The target is subunit S of a restriction endonuclease from Lactobacillales, possibly just one domain of it. The site spans loops, short stretches of strand and helical surface, mixing hydrophobic and polar side chains.

Target sequence: MNSSVSSYYEKSGKMAHKIDVPHDDLPANWKWSRLSQLGILIRGSGIKKNETTAEGIGCVRYGELYTTYDYFFTSTKSFTTRKVAEKSKEIATSDILMTLTGENKEDIGKATVYLGEEKIVMGGDLTKLTGHNMNPVFLSLLLNSPQIISQKSSVATGNIIVHISNDKLGKMLVPVPPLPEQAKIVTQVEGLNLQISQLPE

The binder is an antibody Fv, starting as: VH: DVQLQQSGAELVRPGASVKLSCKASGYSSLLLYIHWVKQTPVHGLEWIGAININSGKTAYSQKFKGKATKTADKSSSTAYMELRSLTSEDSAVYYCTIAFGWNQPLLYWGQGTLVTVSS VL: DIVMTQSPKSMSMSVGERVTLSCKASENIGNKLSWYQQKPEQSPKLLIYGVSNRNTGVPDRFTGSGSATDFTLTLSSVQAEDLADYYCGQHVKLPLTFGAGTKLELK

Predicted complex (target, then binder):
Amino acid sequence: MNSSVSSYYEKSGKMAHKIDVPHDDLPANWKWSRLSQLGILIRGSGIKKNETTAEGIGCVRYGELYTTYDYFFTSTKSFTTRKVAEKSKEIATSDILMTLTGENKEDIGKATVYLGEEKIVMGGDLTKLTGHNMNPVFLSLLLNSPQIISQKSSVATGNIIVHISNDKLGKMLVPVPPLPEQAKIVTQVEGLNLQISQLPE
Amino acid sequence: DVQLQQSGAELVRPGASVKLSCKASGYSSLLLYIHWVKQTPVHGLEWIGAININSGKTAYSQKFKGKATKTADKSSSTAYMELRSLTSEDSAVYYCTIAFGWNQPLLYWGQGTLVTVSS
Amino acid sequence: DIVMTQSPKSMSMSVGERVTLSCKASENIGNKLSWYQQKPEQSPKLLIYGVSNRNTGVPDRFTGSGSATDFTLTLSSVQAEDLADYYCGQHVKLPLTFGAGTKLELK
Repeated sequence: MNSSVSSYYEKSGKMAHKIDVPHDDLPANWKWSRLSQLGILIRGSGIKKNETTAEGIGCVRYGELYTTYDYFFTSTKSFTTRKVAEKSKEIATSDILMTLTGENKEDIGKATVYLGEEKIVMGGDLTKLTGHNMNPVFLSLLLNSPQIISQKSSVATGNIIVHISNDKLGKMLVPVPPLPEQAKIVTQVEGLNLQISQLPE
Repeated sequence: DVQLQQSGAELVRPGASVKLSCKASGYSSLLLYIHWVKQTPVHGLEWIGAININSGKTAYSQKFKGKATKTADKSSSTAYMELRSLTSEDSAVYYCTIAFGWNQPLLYWGQGTLVTVSS
Repeated sequence: DIVMTQSPKSMSMSVGERVTLSCKASENIGNKLSWYQQKPEQSPKLLIYGVSNRNTGVPDRFTGSGSATDFTLTLSSVQAEDLADYYCGQHVKLPLTFGAGTKLELK
């Protein structure tokens, strides 16, 4: 009955990062919502590779969402100076990042959530969804689900270099469960990840 | 589902310390904040502080710095709050509550722990 | 610190009456406003979050509205089980702060 939203995951080398959500008829108390109704999308400002440092204020550059972070991260791989950070957009705990640029339509708009507590900043070709009142891990998993990837792919533009805009991301329809169901789904995914980490390989 | 179980009522003397506990069950997350809230008739609901169970990082309301110390045991999903140098003004009901981020709604609340400071 | 101001402090109502509770923030808090219900000898419970979203199990007669600094909680038809203290709280910035509450009594 309640497994109309099942935990579906695809191993990406470390842990599960995708869930399968309803496509058509929603369970009771679920609602369709536009992404722009759940929070505010804010595009980052460029941080050049030569502006990164070995230490300093943590920063996120868009390529790192494809190579370094899964559906969440708690600390950054890249850092920058205070001077660069002061002109950059801040990322707060629970903000969802998505790429605006990529190399294929299947990966465009890849999402991850910042779960750390330090001040960090974001580079260009990224957007953040901030000000939401949802379970942030659930929202990250939702935005990486096959249903949402299909929406991103269908509206992305370009051939060799692929782009998607805040406007197009904001118009996406996402299925939103009540807060307790969001927590239940997250617990199920994290339970599966624990089981996967204990398998012999 | 998600439940918060708080330790039992405390009757203590002025000057003593008390350590309250709050055990979370039915939820496991990379981001689990336990908030502590004091309730009195005079001041209503007052936020004391929060702790991230997984990282151990804390935040305190300025009013409660030096009065309250928060710790956590990640393996048991239990948060603790020690109140020290107790006075009659510390007599209150103390709640723990869960949010899925410091800036998210306080979704689940414990049953509360009554602390009575009496000479 | 963000000051949350609730009014009235209390009100007595008959079953079936419409009730409106006010909550004002000392600065813009966006949509980071929640309402909590506390019945006698119980802990607070999340009633409304994000200004207008009802938590699971909250009856349709509860409606939240407002923006920026001015928020309201409306009961379209008060029932006996709605007798409680109602608190608003902001979670946009630390320290988290609450209003002083509105006590709803049956008369």

Binder residues carry HC or LC, for heavy or light chain, and are numbered sequentially along each chain; unmarked residues are the target's. All structures and binding outcomes here are computed estimates, and none has been measured. Each step makes one or more swaps in the baseline, the best design so far.

## Step 1: HC K57Y and G101L

Do HC K57Y and HC G101L help, hurt or leave binding alone? They are predicted to hurt badly.

In CDR-H2, HC Y57 rests against E117 as the lysine does, but without a complementary charge. In CDR-H3, HC G101 only grazes S94, whereas leucine presses against T93, S94, L115 and P136. Nearby, HC L30 loses L115 and HC Y27 loses its hydrogen bond to N135. The added bulk may displace its neighbours, though neither swap can be blamed alone.

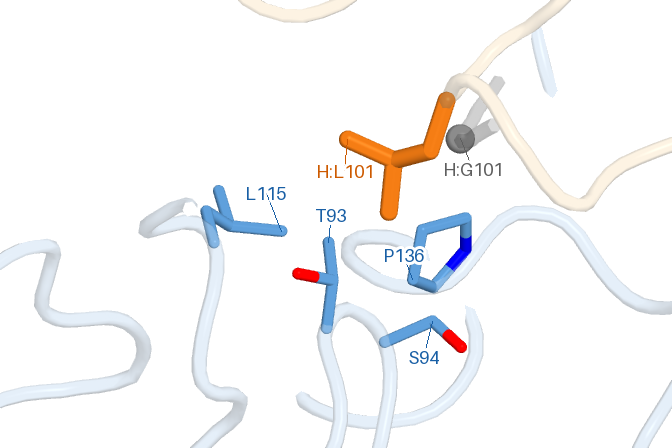
HC G101L beside T93, S94, L115 and P136, with the old side chain gray, the new one orange and target residues blue. The close-ups each come from a single predicted structure, whose polar contacts are dashed; the text goes by what most predictions agree on, which may be fewer bonds.

## Step 2: HC F100V

Say we build in HC F100V: gain, loss or no real change? The prediction is a loss.

This CDR-H3 phenylalanine lies against N135 and A183. Valine keeps N135 and picks up P136 but no longer reaches A183, and several CDR-H1 contacts shift. Hydrophobicity alone seems insufficient here without the ring's reach.

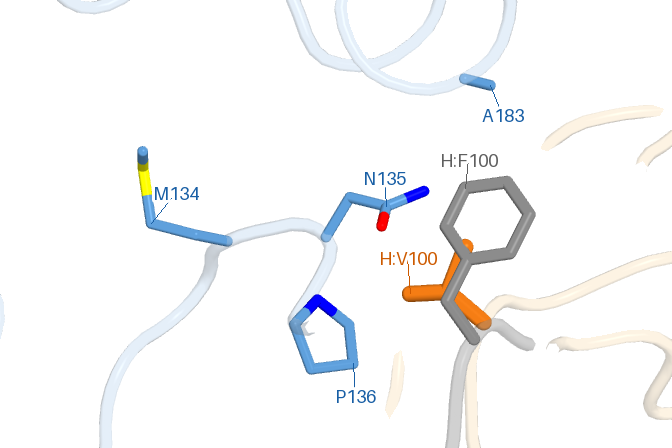
HC F100V with M134, N135, P136 and A183.

## Step 3: HC N103Q and Y108T

Briefly, what do HC N103Q and HC Y108T do to binding? They have little computed effect.

Both sit at the fringe of the CDR-H3 interface: HC N103 brushes T93 and S94, and HC Y108 brushes P180 and A183. Neither replacement keeps a steady contact, suggesting that these light touches contribute little.

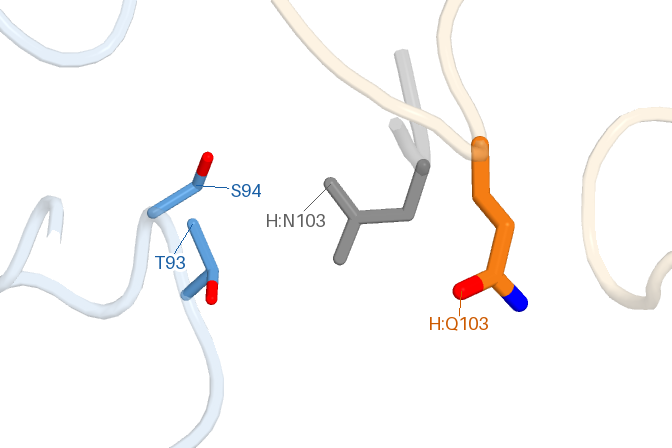
HC N103Q with T93 and S94.

## Step 4: LC V51I and H91N

Do LC V51I and LC H91N give the target a stronger partner? Yes, a much stronger one in the model, and this becomes the baseline.

LC 51, in CDR-L2, makes no steady target contact as either residue. In CDR-L3, LC H91 scarcely meets N133, while asparagine hydrogen-bonds to it; amides pair well because each can both donate and accept. HC L31 also gains P136 and V137, and HC F100 gains L179. The new bond is a plausible cause, but an indirect contribution from the isoleucine remains possible.

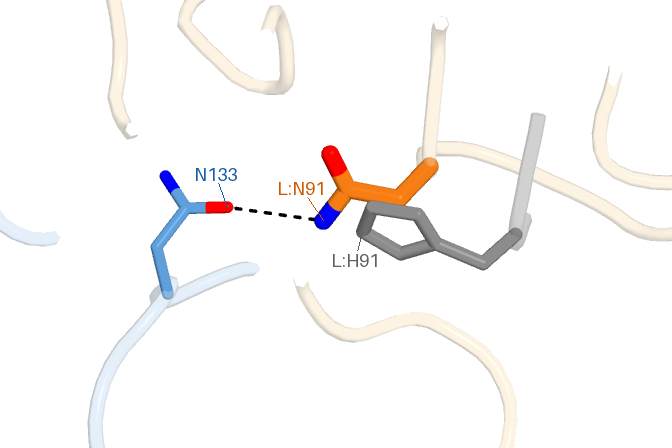
LC H91N with N133.

## Step 5: HC L107D

How is binding affected by HC L107D? It is predicted to suffer greatly.

This CDR-H3 leucine covers L179 and P180, while aspartate retains only L179. A carboxylate against these nonpolar side chains gives up water without gaining a polar partner, which probably explains the cost.

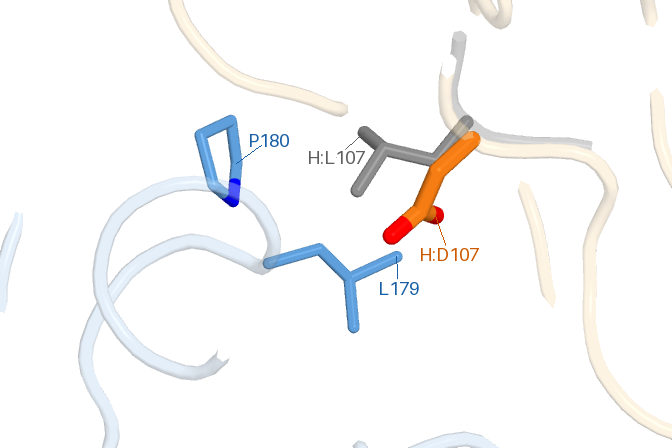
HC L107D with L179 and P180.

## Step 6: LC N53Q

What is the binding outcome of LC N53Q? No meaningful shift is expected.

LC N53, in CDR-L2, hydrogen-bonds to K31, which the longer glutamine only skims. Either that bond is worth little, or new ones, such as LC K32 to N133, make up for it.

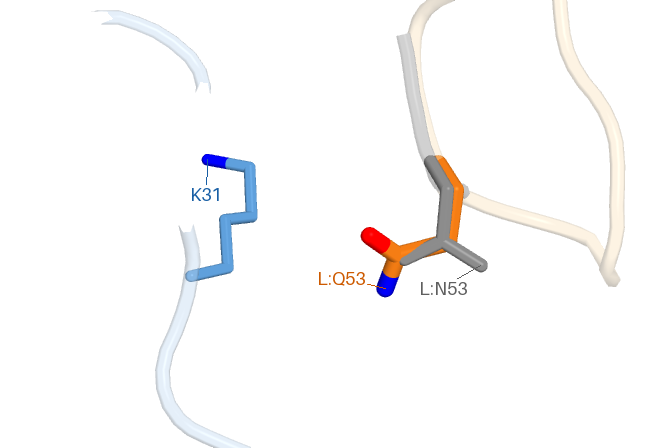
LC N53Q with K31.

## Step 7: HC F100G

How would you rate HC F100G: helpful, harmful or neutral? It is very harmful, by prediction.

The baseline's ring spans N135, L179 and A183; glycine is left with faint contact to S94 and P136. HC Q104 and HC P105 also come away from N133. Together with the valine result, this suggests that a large side chain both fills the space and steadies CDR-H3.

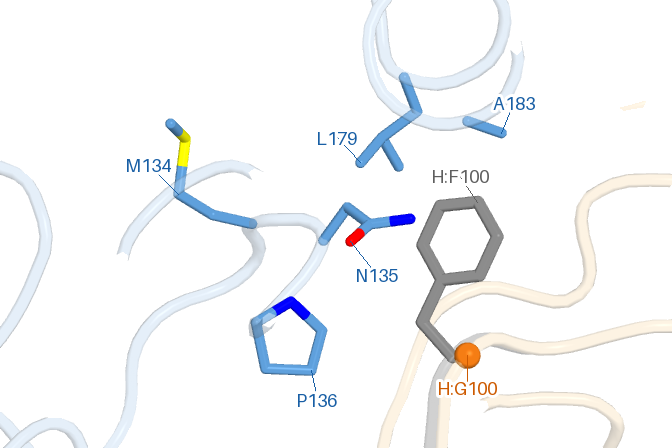
HC F100G with M134, N135, P136, L179 and A183.

## Step 8: HC S55F and LC Y49E

Suppose we introduce HC S55F and LC Y49E: does binding gain, lose or hold? The model gives a heavy loss.

LC Y49, a framework residue, lies against N133 and L179 and hydrogen-bonds to the P177 backbone. Glutamate makes no steady contact. HC S55, in CDR-H2, just touches E117, whereas phenylalanine meets L141, L142, I185 and V189, with the antibody now in a different pose. Losing the tyrosine may unseat the original arrangement, but the two effects cannot be separated.

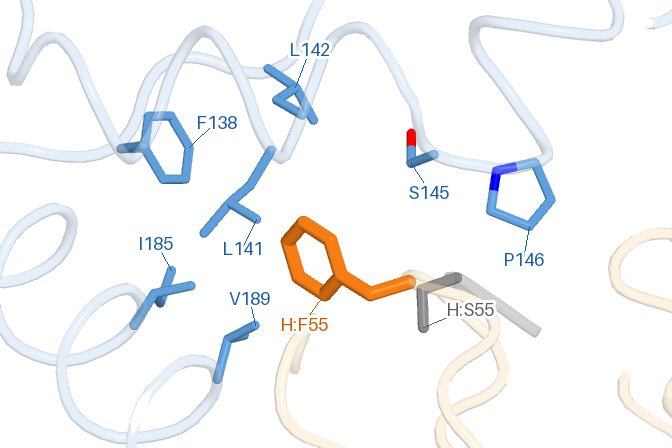
HC S55F with L141, L142, I185 and V189 among the target residues, the old binder laid onto the new pose.

## Step 9: HC S55Y

In short, what does HC S55Y do? Predicted binding stays about level.

Tyrosine settles against E117, which serine hardly reaches. An aromatic ring can therefore fit here, pointing tentatively to LC Y49E as the trouble in step 8.

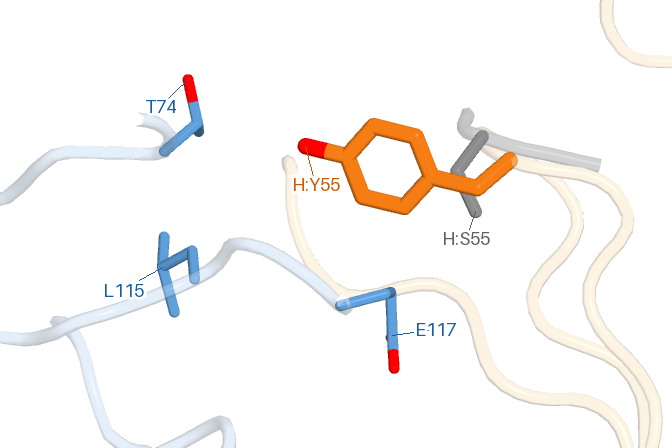
HC S55Y with T74, L115 and E117.

## Step 10: LC Y49G and T56K

Would LC Y49G with LC T56K make a stronger partner? No, the computed partner is far weaker.

Glycine removes the ring that serves N133, L179 and P177. Lysine puts a long, charged side chain in CDR-L2, where LC T56 rests on P180. The model cannot place this variant reliably, so its contacts are unknown. Both designs lacking LC Y49 fare badly, although each carries a second swap.

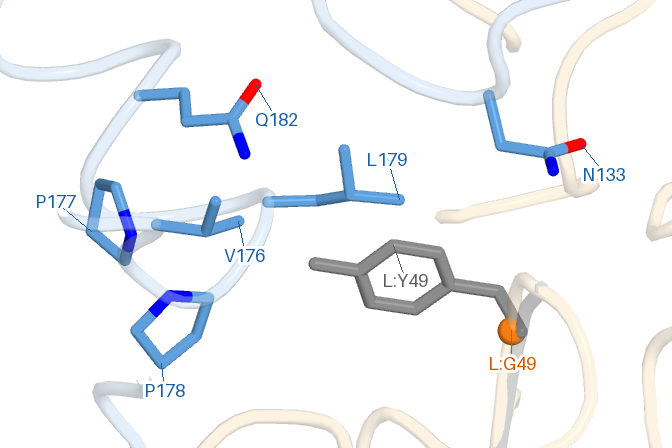
LC Y49G with N133, P177 and L179 among the target residues, the variant laid onto the earlier design's pose.

## Step 11: LC T56N

How does LC T56N affect binding? Hardly at all, the model says.

Asparagine keeps the threonine's contact with P180 and adds P178. Either small, neutral side chain appears to suit this spot.

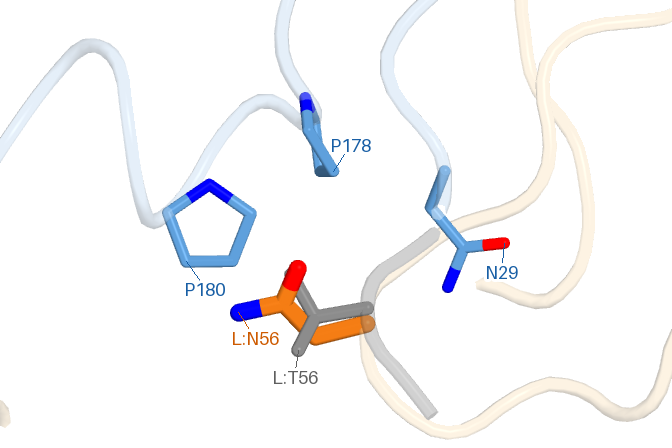
LC T56N with N29, P178 and P180.

## Step 12: HC S28D and K57E

What comes of HC S28D and HC K57E? Computed binding is essentially unchanged.

HC 28, in CDR-H1, only skirts T187 and E190 as either residue. HC K57 leans on E117 and forms a salt bridge with E118; glutamate keeps only the former contact. Adding acids near acids might seem costly, and the contacts do not clearly explain the tolerance, though new hydrogen bonds from LC R54 and LC V58 to N29 may compensate.

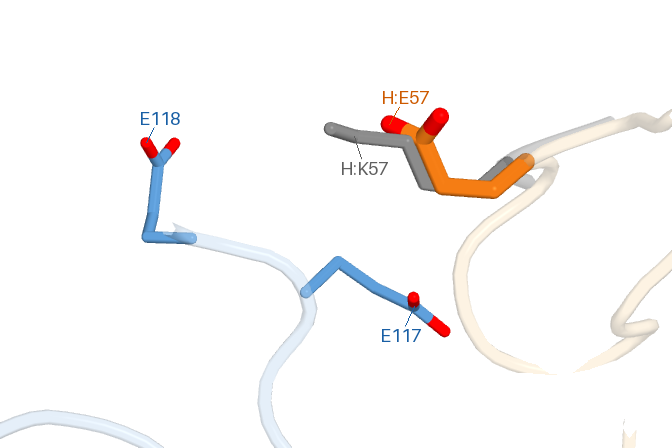
HC K57E with E117 and E118.

## Step 13: HC N52Y and P105R

Are HC N52Y and HC P105R a help, a hindrance or neither? They are a severe hindrance in the prediction.

HC N52, in CDR-H2, hydrogen-bonds to E117, and HC P105, in CDR-H3, nestles against N133 and L179. No trustworthy pose emerges with the larger replacements. Crowding or loss of the proline's rigidity could be responsible, and either swap might suffice.

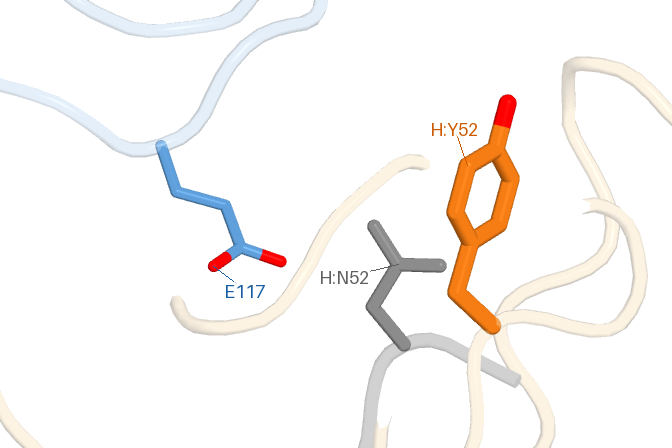
HC N52Y with E117.

## Step 14: LC N53Y

Say we put in LC N53Y: gain, loss or no change? A gain is predicted, and it becomes the baseline.

Where asparagine hydrogen-bonds to K31, tyrosine lies across K31, S33 and V176 and hydrogen-bonds to S33. LC R54 and the LC V58 backbone also bond to N29. Since glutamine brings no benefit, the ring's broad surface and hydroxyl probably matter more than length alone.

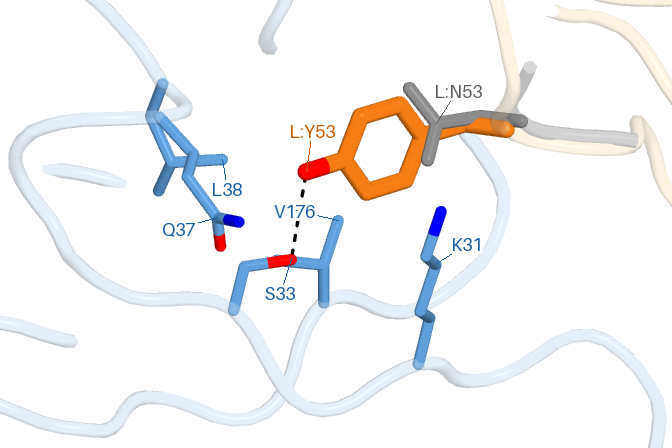
LC N53Y with K31, S33, Q37, L38 and V176.

## What the target wants

The best design carries LC V51I, H91N and N53Y, and is predicted to bind far better than the start, with a confidently modelled interface.

Final sequences: VH: DVQLQQSGAELVRPGASVKLSCKASGYSSLLLYIHWVKQTPVHGLEWIGAININSGKTAYSQKFKGKATKTADKSSSTAYMELRSLTSEDSAVYYCTIAFGWNQPLLYWGQGTLVTVSS VL: DIVMTQSPKSMSMSVGERVTLSCKASENIGNKLSWYQQKPEQSPKLLIYGISYRNTGVPDRFTGSGSATDFTLTLSSVQAEDLADYYCGQNVKLPLTFGAGTKLELK

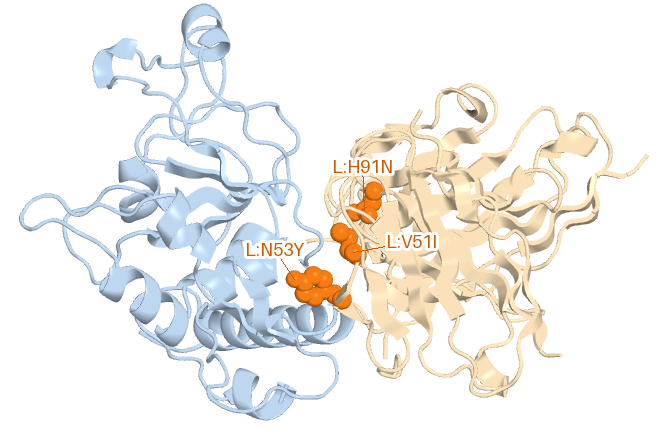
The final complex, with the target pale blue, the binder pale orange and the side chains that differ from the start as orange spheres.

The predictions favor covering L179 and its neighbours with a large ring at HC 100, a hydrophobic side chain at HC 107 and, less certainly, tyrosine at LC 49. They also favor tyrosine at LC 53 against K31, S33 and V176, and asparagine at LC 91 facing N133, tested only alongside LC I51. HC L30 and HC L31 supply further hydrophobic contact around L115, while HC Y33 and HC N52 hydrogen-bond to E117.

HC 28, 55, 103 and 108 and LC 56 accept some changes without predicted benefit. The models argue against shrinking HC 100, putting an acid at HC 107 or removing the LC 49 ring. Extra bulk at HC 52, 101 and 105 is suspect too, though only paired swaps implicate it.